Editing a nanobody against a SnoaL-like domain protein

The target, a SnoaL-like domain protein from Congregibacter: MMRATVFGLCLQLVSVTAFGACPDDSVAARYLRAIETMNWSQMEALLADDASYSDPTMTYFDREPIQLVGSANIVDFWRSGAEESGTNKISYTTTGCFETAGYFLVNLDIDVRVAGTYWNVNKDWISLPGKVVSIVRVTDGRVSEHHDYVEYSAADSTVKQLQKQYGALKK

The starting nanobody: QVQLQESGGGLVQAGGSLRLSCVASGRTYFLGEMVWFRQAPGKERKFVAAIGATTIKYAESVKGRFTISRDNAKNTVHLQMNSLKPEDTAVYYCHSEKIFSGREYWGKGTQVTVSS

The two are predicted to dock like this:
Amino acid sequence: MMRATVFGLCLQLVSVTAFGACPDDSVAARYLRAIETMNWSQMEALLADDASYSDPTMTYFDREPIQLVGSANIVDFWRSGAEESGTNKISYTTTGCFETAGYFLVNLDIDVRVAGTYWNVNKDWISLPGKVVSIVRVTDGRVSEHHDYVEYSAADSTVKQLQKQYGALKK
Amino acid sequence: QVQLQESGGGLVQAGGSLRLSCVASGRTYFLGEMVWFRQAPGKERKFVAAIGATTIKYAESVKGRFTISRDNAKNTVHLQMNSLKPEDTAVYYCHSEKIFSGREYWGKGTQVTVSS
Repeated sequence: MMRATVFGLCLQLVSVTAFGACPDDSVAARYLRAIETMNWSQMEALLADDASYSDPTMTYFDREPIQLVGSANIVDFWRSGAEESGTNKISYTTTGCFETAGYFLVNLDIDVRVAGTYWNVNKDWISLPGKVVSIVRVTDGRVSEHHDYVEYSAADSTVKQLQKQYGALKK
Repeated sequence: QVQLQESGGGLVQAGGSLRLSCVASGRTYFLGEMVWFRQAPGKERKFVAAIGATTIKYAESVKGRFTISRDNAKNTVHLQMNSLKPEDTAVYYCHSEKIFSGREYWGKGTQVTVSS
């Protein structure tokens, strides 16, 4: 009981914290909101100058993992990614958040609104729902690390379904 | 945007070797696999080899003689061409496309000439 109670208490505390949203005033929450609102200047302001970014799940497209260092490089990647995918709107819904040792572990349901022509779909605007796990490390009041794990298969599946429904474009 | 630049072509005798390089520069985020094509005079461009993060592909005519490789630190792809034949004479082009938009990028090409 008491030894199992110590283990059970840790599990209960983790369970409770794992299903909450990030505190609204946290650096991590403000950083994710800057991305969601495509506020690149605010995103850059919240990043440490030597921050790192990674996305190893880009290999879904048989593409090198993303690994970047430097706030300007990270913002340039995000800005150019939004431009190259025709992104008009990003919606985050936090389905879980907990913090440990300056790391914020965030479960996100995302929906990205993109121009159909950028995705070879004959429709002006399309929605690409998906899931992301984001790990955001905060050090000295700034984001020092940001790691994304993205459900690219969901976006790929959605695009293929929409191509069947609305037709593909020749680009 | 993206620029692809080939180098390493030249004149070599049959049985010899050459090493081609393709350097990608600019906004290279979201480029797909890197591909070598070749075009002999008066013929269509033909696939030679491709490299992605986890995949490597070769045309049957070059298997065992050519090796494609990548140096991620230099944003460079190499094509090691061994046991060269006069039939390998062509302009060799580096190619890629953006994975979302399908925008294509081509290098200007590098001439490989294999003499008997």

The target site combines a hydrophobic patch (M58, F61, F77, W119), a charged loop (D62, R63, E64) and acidic helix residues (D76, E84). The binder meets it mainly through its loops CDR1, CDR2 and CDR3. Every structure here is computed, and every outcome comes from comparing modelled interfaces rather than from measurement. Each step edits the template, the best design so far, which is initially the starting nanobody.

Step 1. What happens with T55H in CDR2 plus F100Y and S101M in CDR3?

Prediction: The variant comes out behind. In the template, T55 hydrogen-bonds to target D62, F100 rests against target F61 and W119, and S101 grazes target Y118. The variant cannot be placed reliably, and no single edit can be blamed.

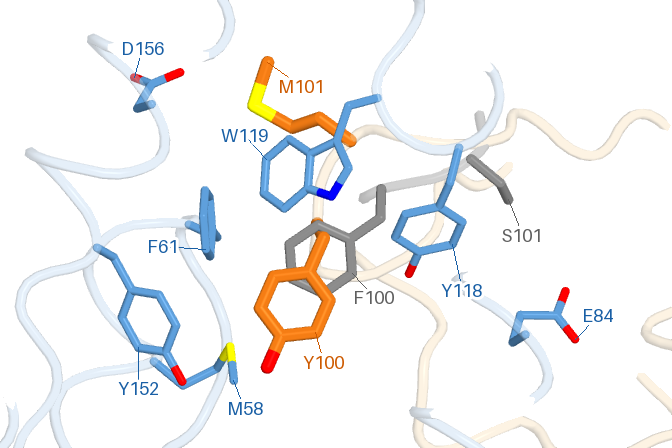
F100Y and S101M near target F61, Y118 and W119, with old side chains gray, new ones orange and target residues blue. Only one of the repeated predictions is pictured each time, with dashes for its possible hydrogen bonds; the text goes by what most predictions agree on, which may be fewer bonds.

Step 2. How do Y29F, G52L and F100L, one in each loop, fare?

Prediction: Modelled binding is much weaker. Binder Y29 originally lies against target F77, and G52 skims target D62. Leucine might crowd that loop, or the lost Y29 hydroxyl or F100 ring might matter, but the uncertain pose leaves this open.

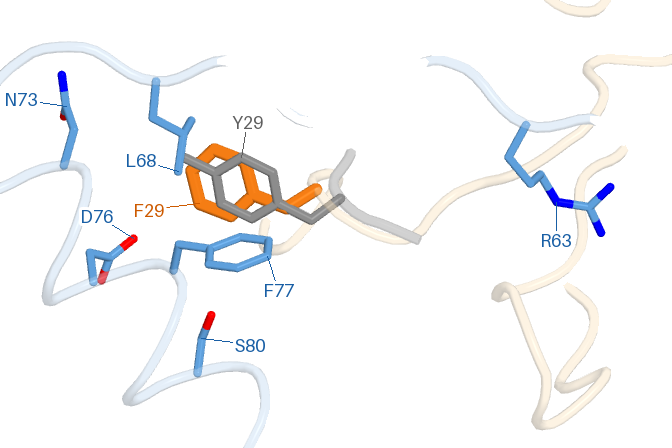
Y29F near target R63, D76 and F77.

Step 3. What does F30L in CDR1 do alone?

Prediction: It falls behind the template. Binder F30 nestles against target M58, F77 and G81. Leucine is also hydrophobic but gives no dependable pose, suggesting that this patch prefers a broad ring.

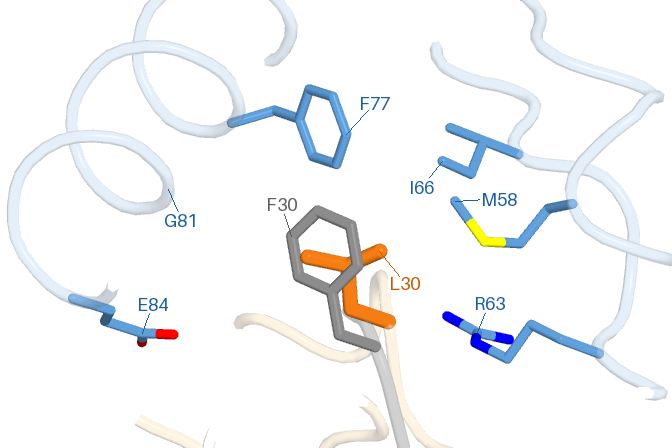
F30L beside target M58, F77 and G81.

Step 4. What about F30M with T54I in CDR2 and I99M in CDR3?

Prediction: Computed binding is weaker, with the placement unresolved. The edits remove the ring at 30, the T54 hydroxyl that bonds to target D62, and the branched side chain touching target F61. Any of these could contribute.

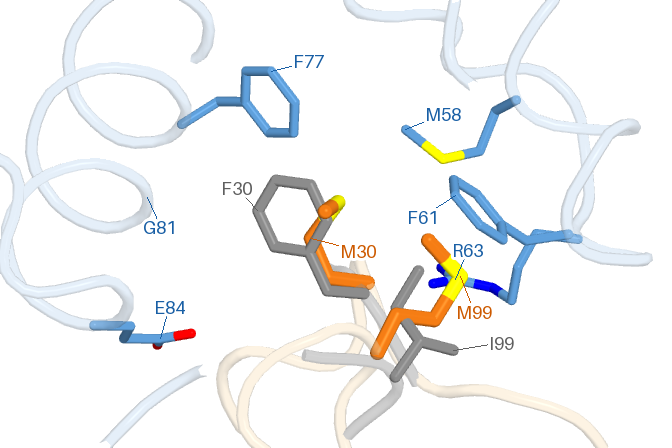
F30M and I99M near target M58, F61 and F77.

Step 5. How does F100G compare?

Prediction: It comes out behind, so the starting nanobody remains the template. No trustworthy pose emerges. Glycine has no side chain to cover target F61 and W119 and may loosen CDR3, either of which could explain the loss.

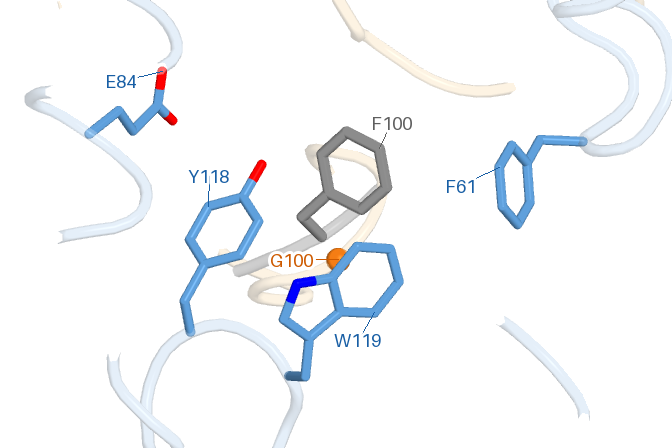
F100G beside target F61 and W119.

Step 6. What follows from A53Y in CDR2?

Prediction: Modelled binding is stronger, and the edit is kept. Alanine already touches target D62, R63 and E64 and bonds to D62 through its backbone. Tyrosine preserves this and also reaches target T59 and P65, so wider coverage of the loop probably accounts for the gain.

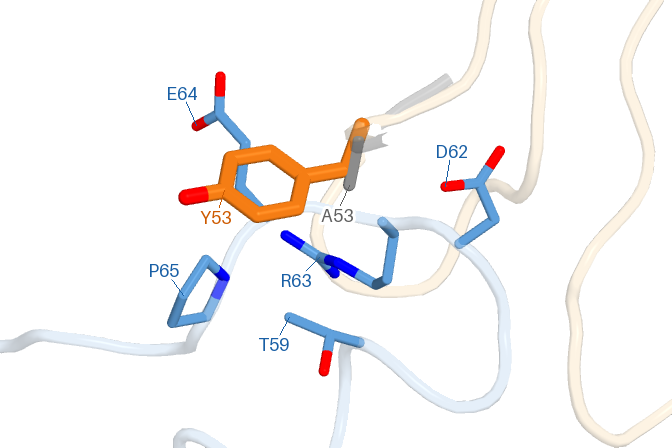
A53Y with target T59 and D62 through P65.

Step 7. What is the effect of F30W?

Prediction: It comes out ahead and joins the template. Tryptophan retains the packing against target M58, F77 and G81, extends to E84 and hydrogen-bonds to S80. Elsewhere, binder S101 gains a backbone hydrogen bond to target K170. A larger ring with an NH donor seems suited to this hydrophobic patch and its polar rim.

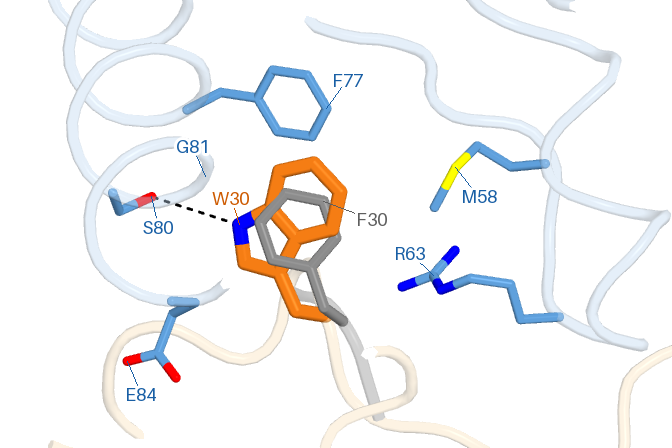
F30W among target M58, F77, S80 and E84.

Step 8. Where do Y29F and L31G leave CDR1?

Prediction: The pair lands far behind, without a reliable pose. In the template, Y29 hydrogen-bonds to target D76, and the backbones of Y29 and L31 bond to target R63. Phenylalanine lacks the hydroxyl and glycine may unsettle the backbone, but their effects cannot be separated.

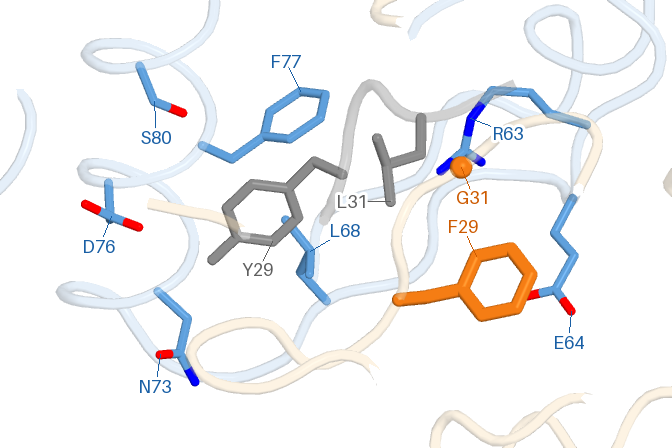
Y29F and L31G, laid onto the earlier design's pose, near target R63, D76 and F77.

Step 9. How do T28D in CDR1 and G102E in CDR3 perform?

Prediction: Expected binding is much weaker. The old residues only brush target R63 and K170, respectively, and the new placement is uncertain, so contacts explain little. Added negative charge may be unwelcome at this largely acidic site.

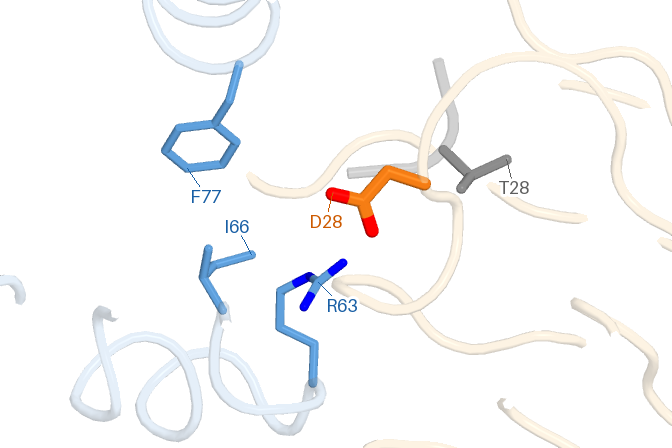
T28D, laid onto the earlier design's pose, near target R63, I66 and F77.

Step 10. What comes of E33P in CDR1 with T54R in CDR2?

Prediction: The pair comes out ahead, and both edits carry forward. Binder E33 holds a negative charge near target D62, whereas proline packs against it. R54 gives up threonine's side-chain bond to D62 but keeps the backbone bond. Binder T55 gains a backbone bond to D62, and I99 reaches target M58. Relief of repulsion is plausible, though neither edit is isolated.

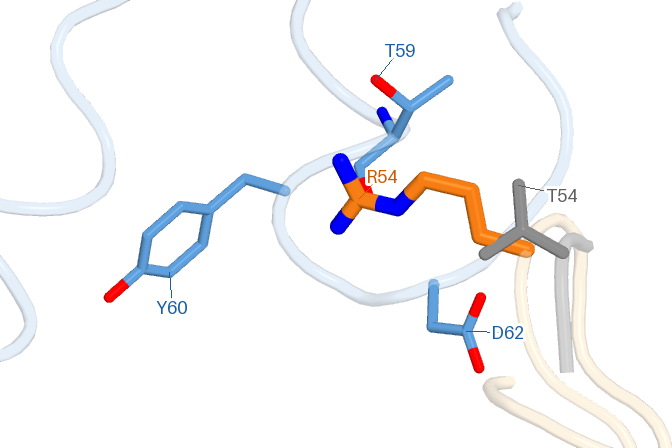
T54R near target T59, Y60 and D62.

Step 11. What does G102R do alone?

Prediction: Computed binding is weaker. Glycine has no steady contact here, while arginine forms a salt bridge with target D156. Binder T55 loses its backbone bond to target D62, but the contacts do not clearly explain the result. A new salt bridge need not improve an interface.

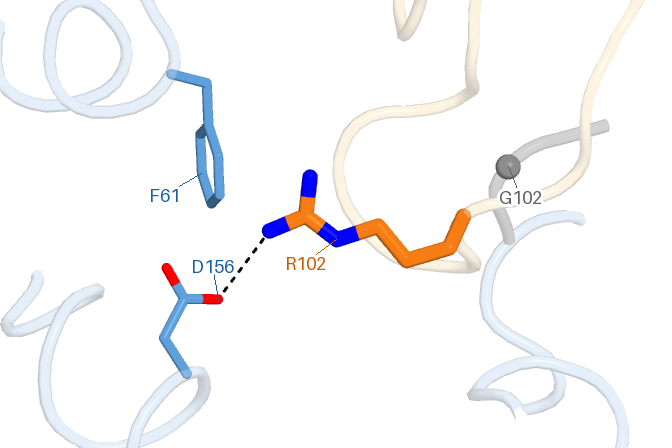
G102R with target F61 and D156.

Step 12. How does R27Y in CDR1 fare?

Prediction: It comes out behind. Arginine forms a salt bridge with target D76, whereas tyrosine lies against target S80 and E84. Also lost are the bond from binder Y29 to D76, the T55 backbone bond, and binder K98's packing against E84. This acidic helix appears to favor a positive partner at 27.

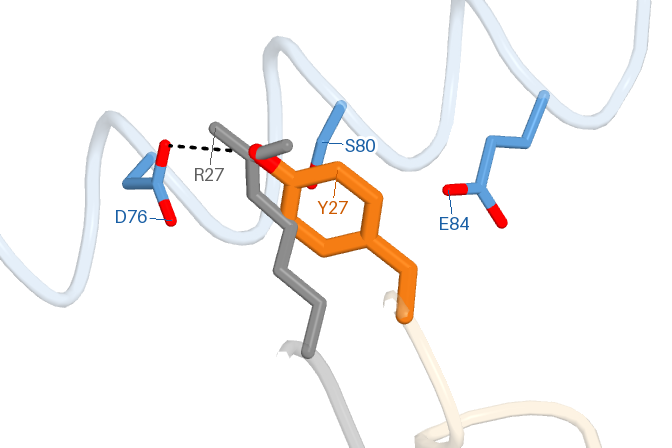
R27Y beside target D76, S80 and E84.

Step 13. And T28S, next door?

Prediction: Modelled binding is about the same, so the template stays. Either residue only grazes target R63. The binder's T55 backbone bond disappears here too, suggesting that its loss alone costs little.

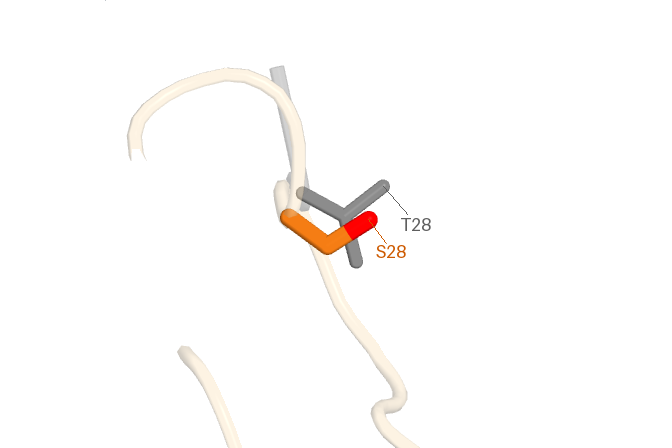
T28S, with no target residue close enough to be drawn.

Step 14. What happens with Y53F?

Prediction: It comes out roughly level, and Y53 is retained. Phenylalanine reproduces the packing from target T59 to P65 and the backbone bonds to D62. The ring therefore seems to matter more than the hydroxyl.

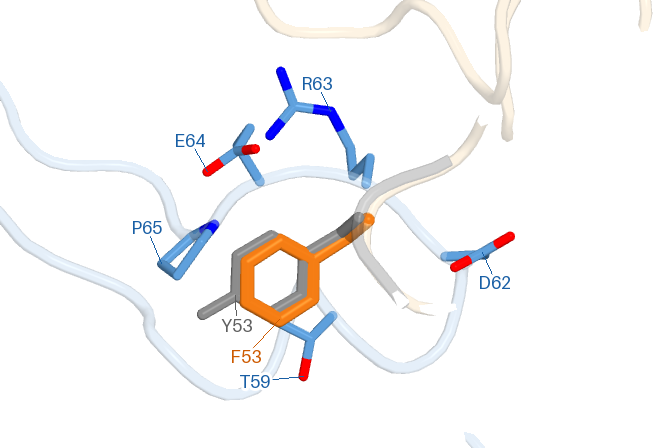
Y53F with target T59 and D62 through P65.

Step 15. What do K98I, F100P and G102R do together in CDR3?

Prediction: Computed binding is stronger, and all three enter the template. I98 gives up lysine's salt bridge with target E84. P100 loses contact with target S85 but still covers F61, W119 and Y152, while R102 bridges to target D156 and leans on F61. Binder S101 now touches target W119, and binder W30 and R103 bond to the backbones of target F77 and E84, respectively. Since G102R alone falls behind, its companions may reshape the loop to accommodate it, but the credit belongs to the combination.

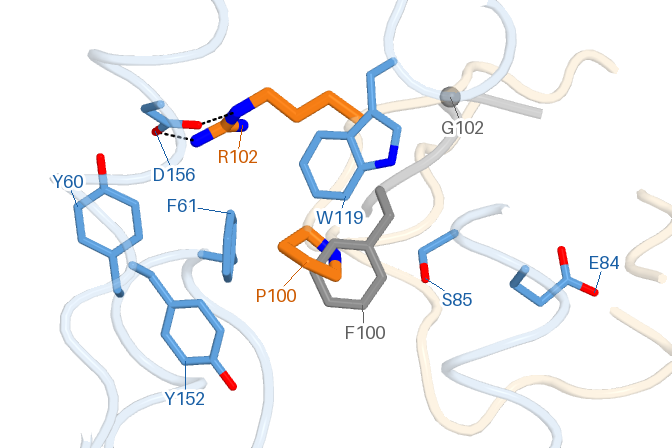
F100P and G102R among target F61, W119, Y152 and D156.

Step 16. How do Y53A, R54Y and T55Y in CDR2 compare?

Prediction: They fall behind the template. A53 no longer packs against target T59, D62 or P65. Y54 touches T59 and Y55 touches D62, but each edited position gives up hydrogen bonding to D62. A salt bridge gained between binder framework R70 and target E64 apparently does not compensate.

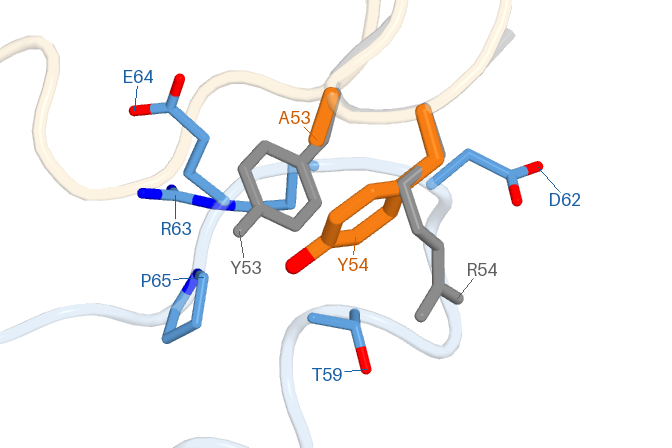
Y53A and R54Y near target T59, D62 and P65.

Step 17. What is the effect of R54K?

Prediction: Expected binding is essentially unchanged, and R54 stays. Both residues bond to target D62 through the backbone, which probably explains why these positive side chains are interchangeable.

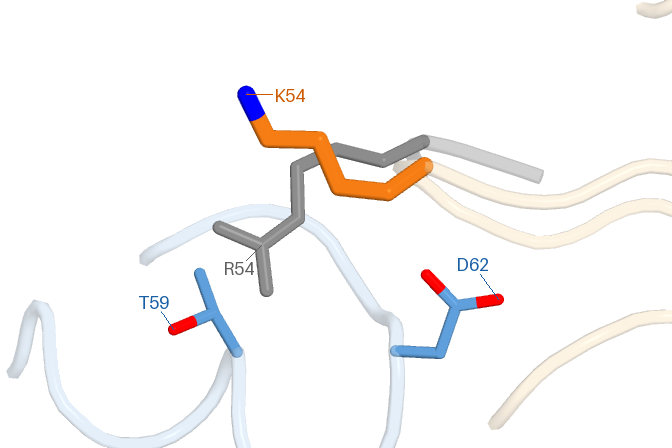
R54K near target T59 and D62.

The best design overall carries F30W, E33P, A53Y, T54R, K98I, F100P and G102R. It comes out far ahead of the start in the prediction, with a confidently modelled interface.

Its sequence: QVQLQESGGGLVQAGGSLRLSCVASGRTYWLGPMVWFRQAPGKERKFVAAIGYRTIKYAESVKGRFTISRDNAKNTVHLQMNSLKPEDTAVYYCHSEIIPSRREYWGKGTQVTVSS

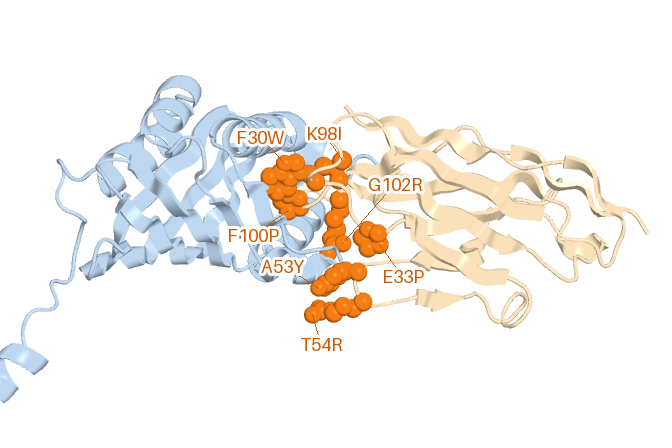
The whole final complex, with the target pale blue, the binder pale orange and side chains that differ from the start as orange spheres.

The predictions favor large aromatics at two binder positions: tryptophan at 30, against target M58, F77 and S80, and tyrosine or phenylalanine at 53, along the target's D62 loop. They also favor R27 opposite target D76. Binder Y29, L31 and T55 supply hydrogen bonds to target D76, R63 and D62, respectively, though none is edited alone.

Other preferences rest on combinations: uncharged P33 with a positive residue at 54 near target D62, and a CDR3 in which I99 and P100 cover target F61 while R102 and R103 pair with target D156 and E84. The predictions disfavor smaller, nonaromatic residues at 30, glycine at 100, and CDR2 edits that sacrifice bonding to D62. The largest predicted losses accompany combinations that include Y29F or add acidic residues at 28 and 102.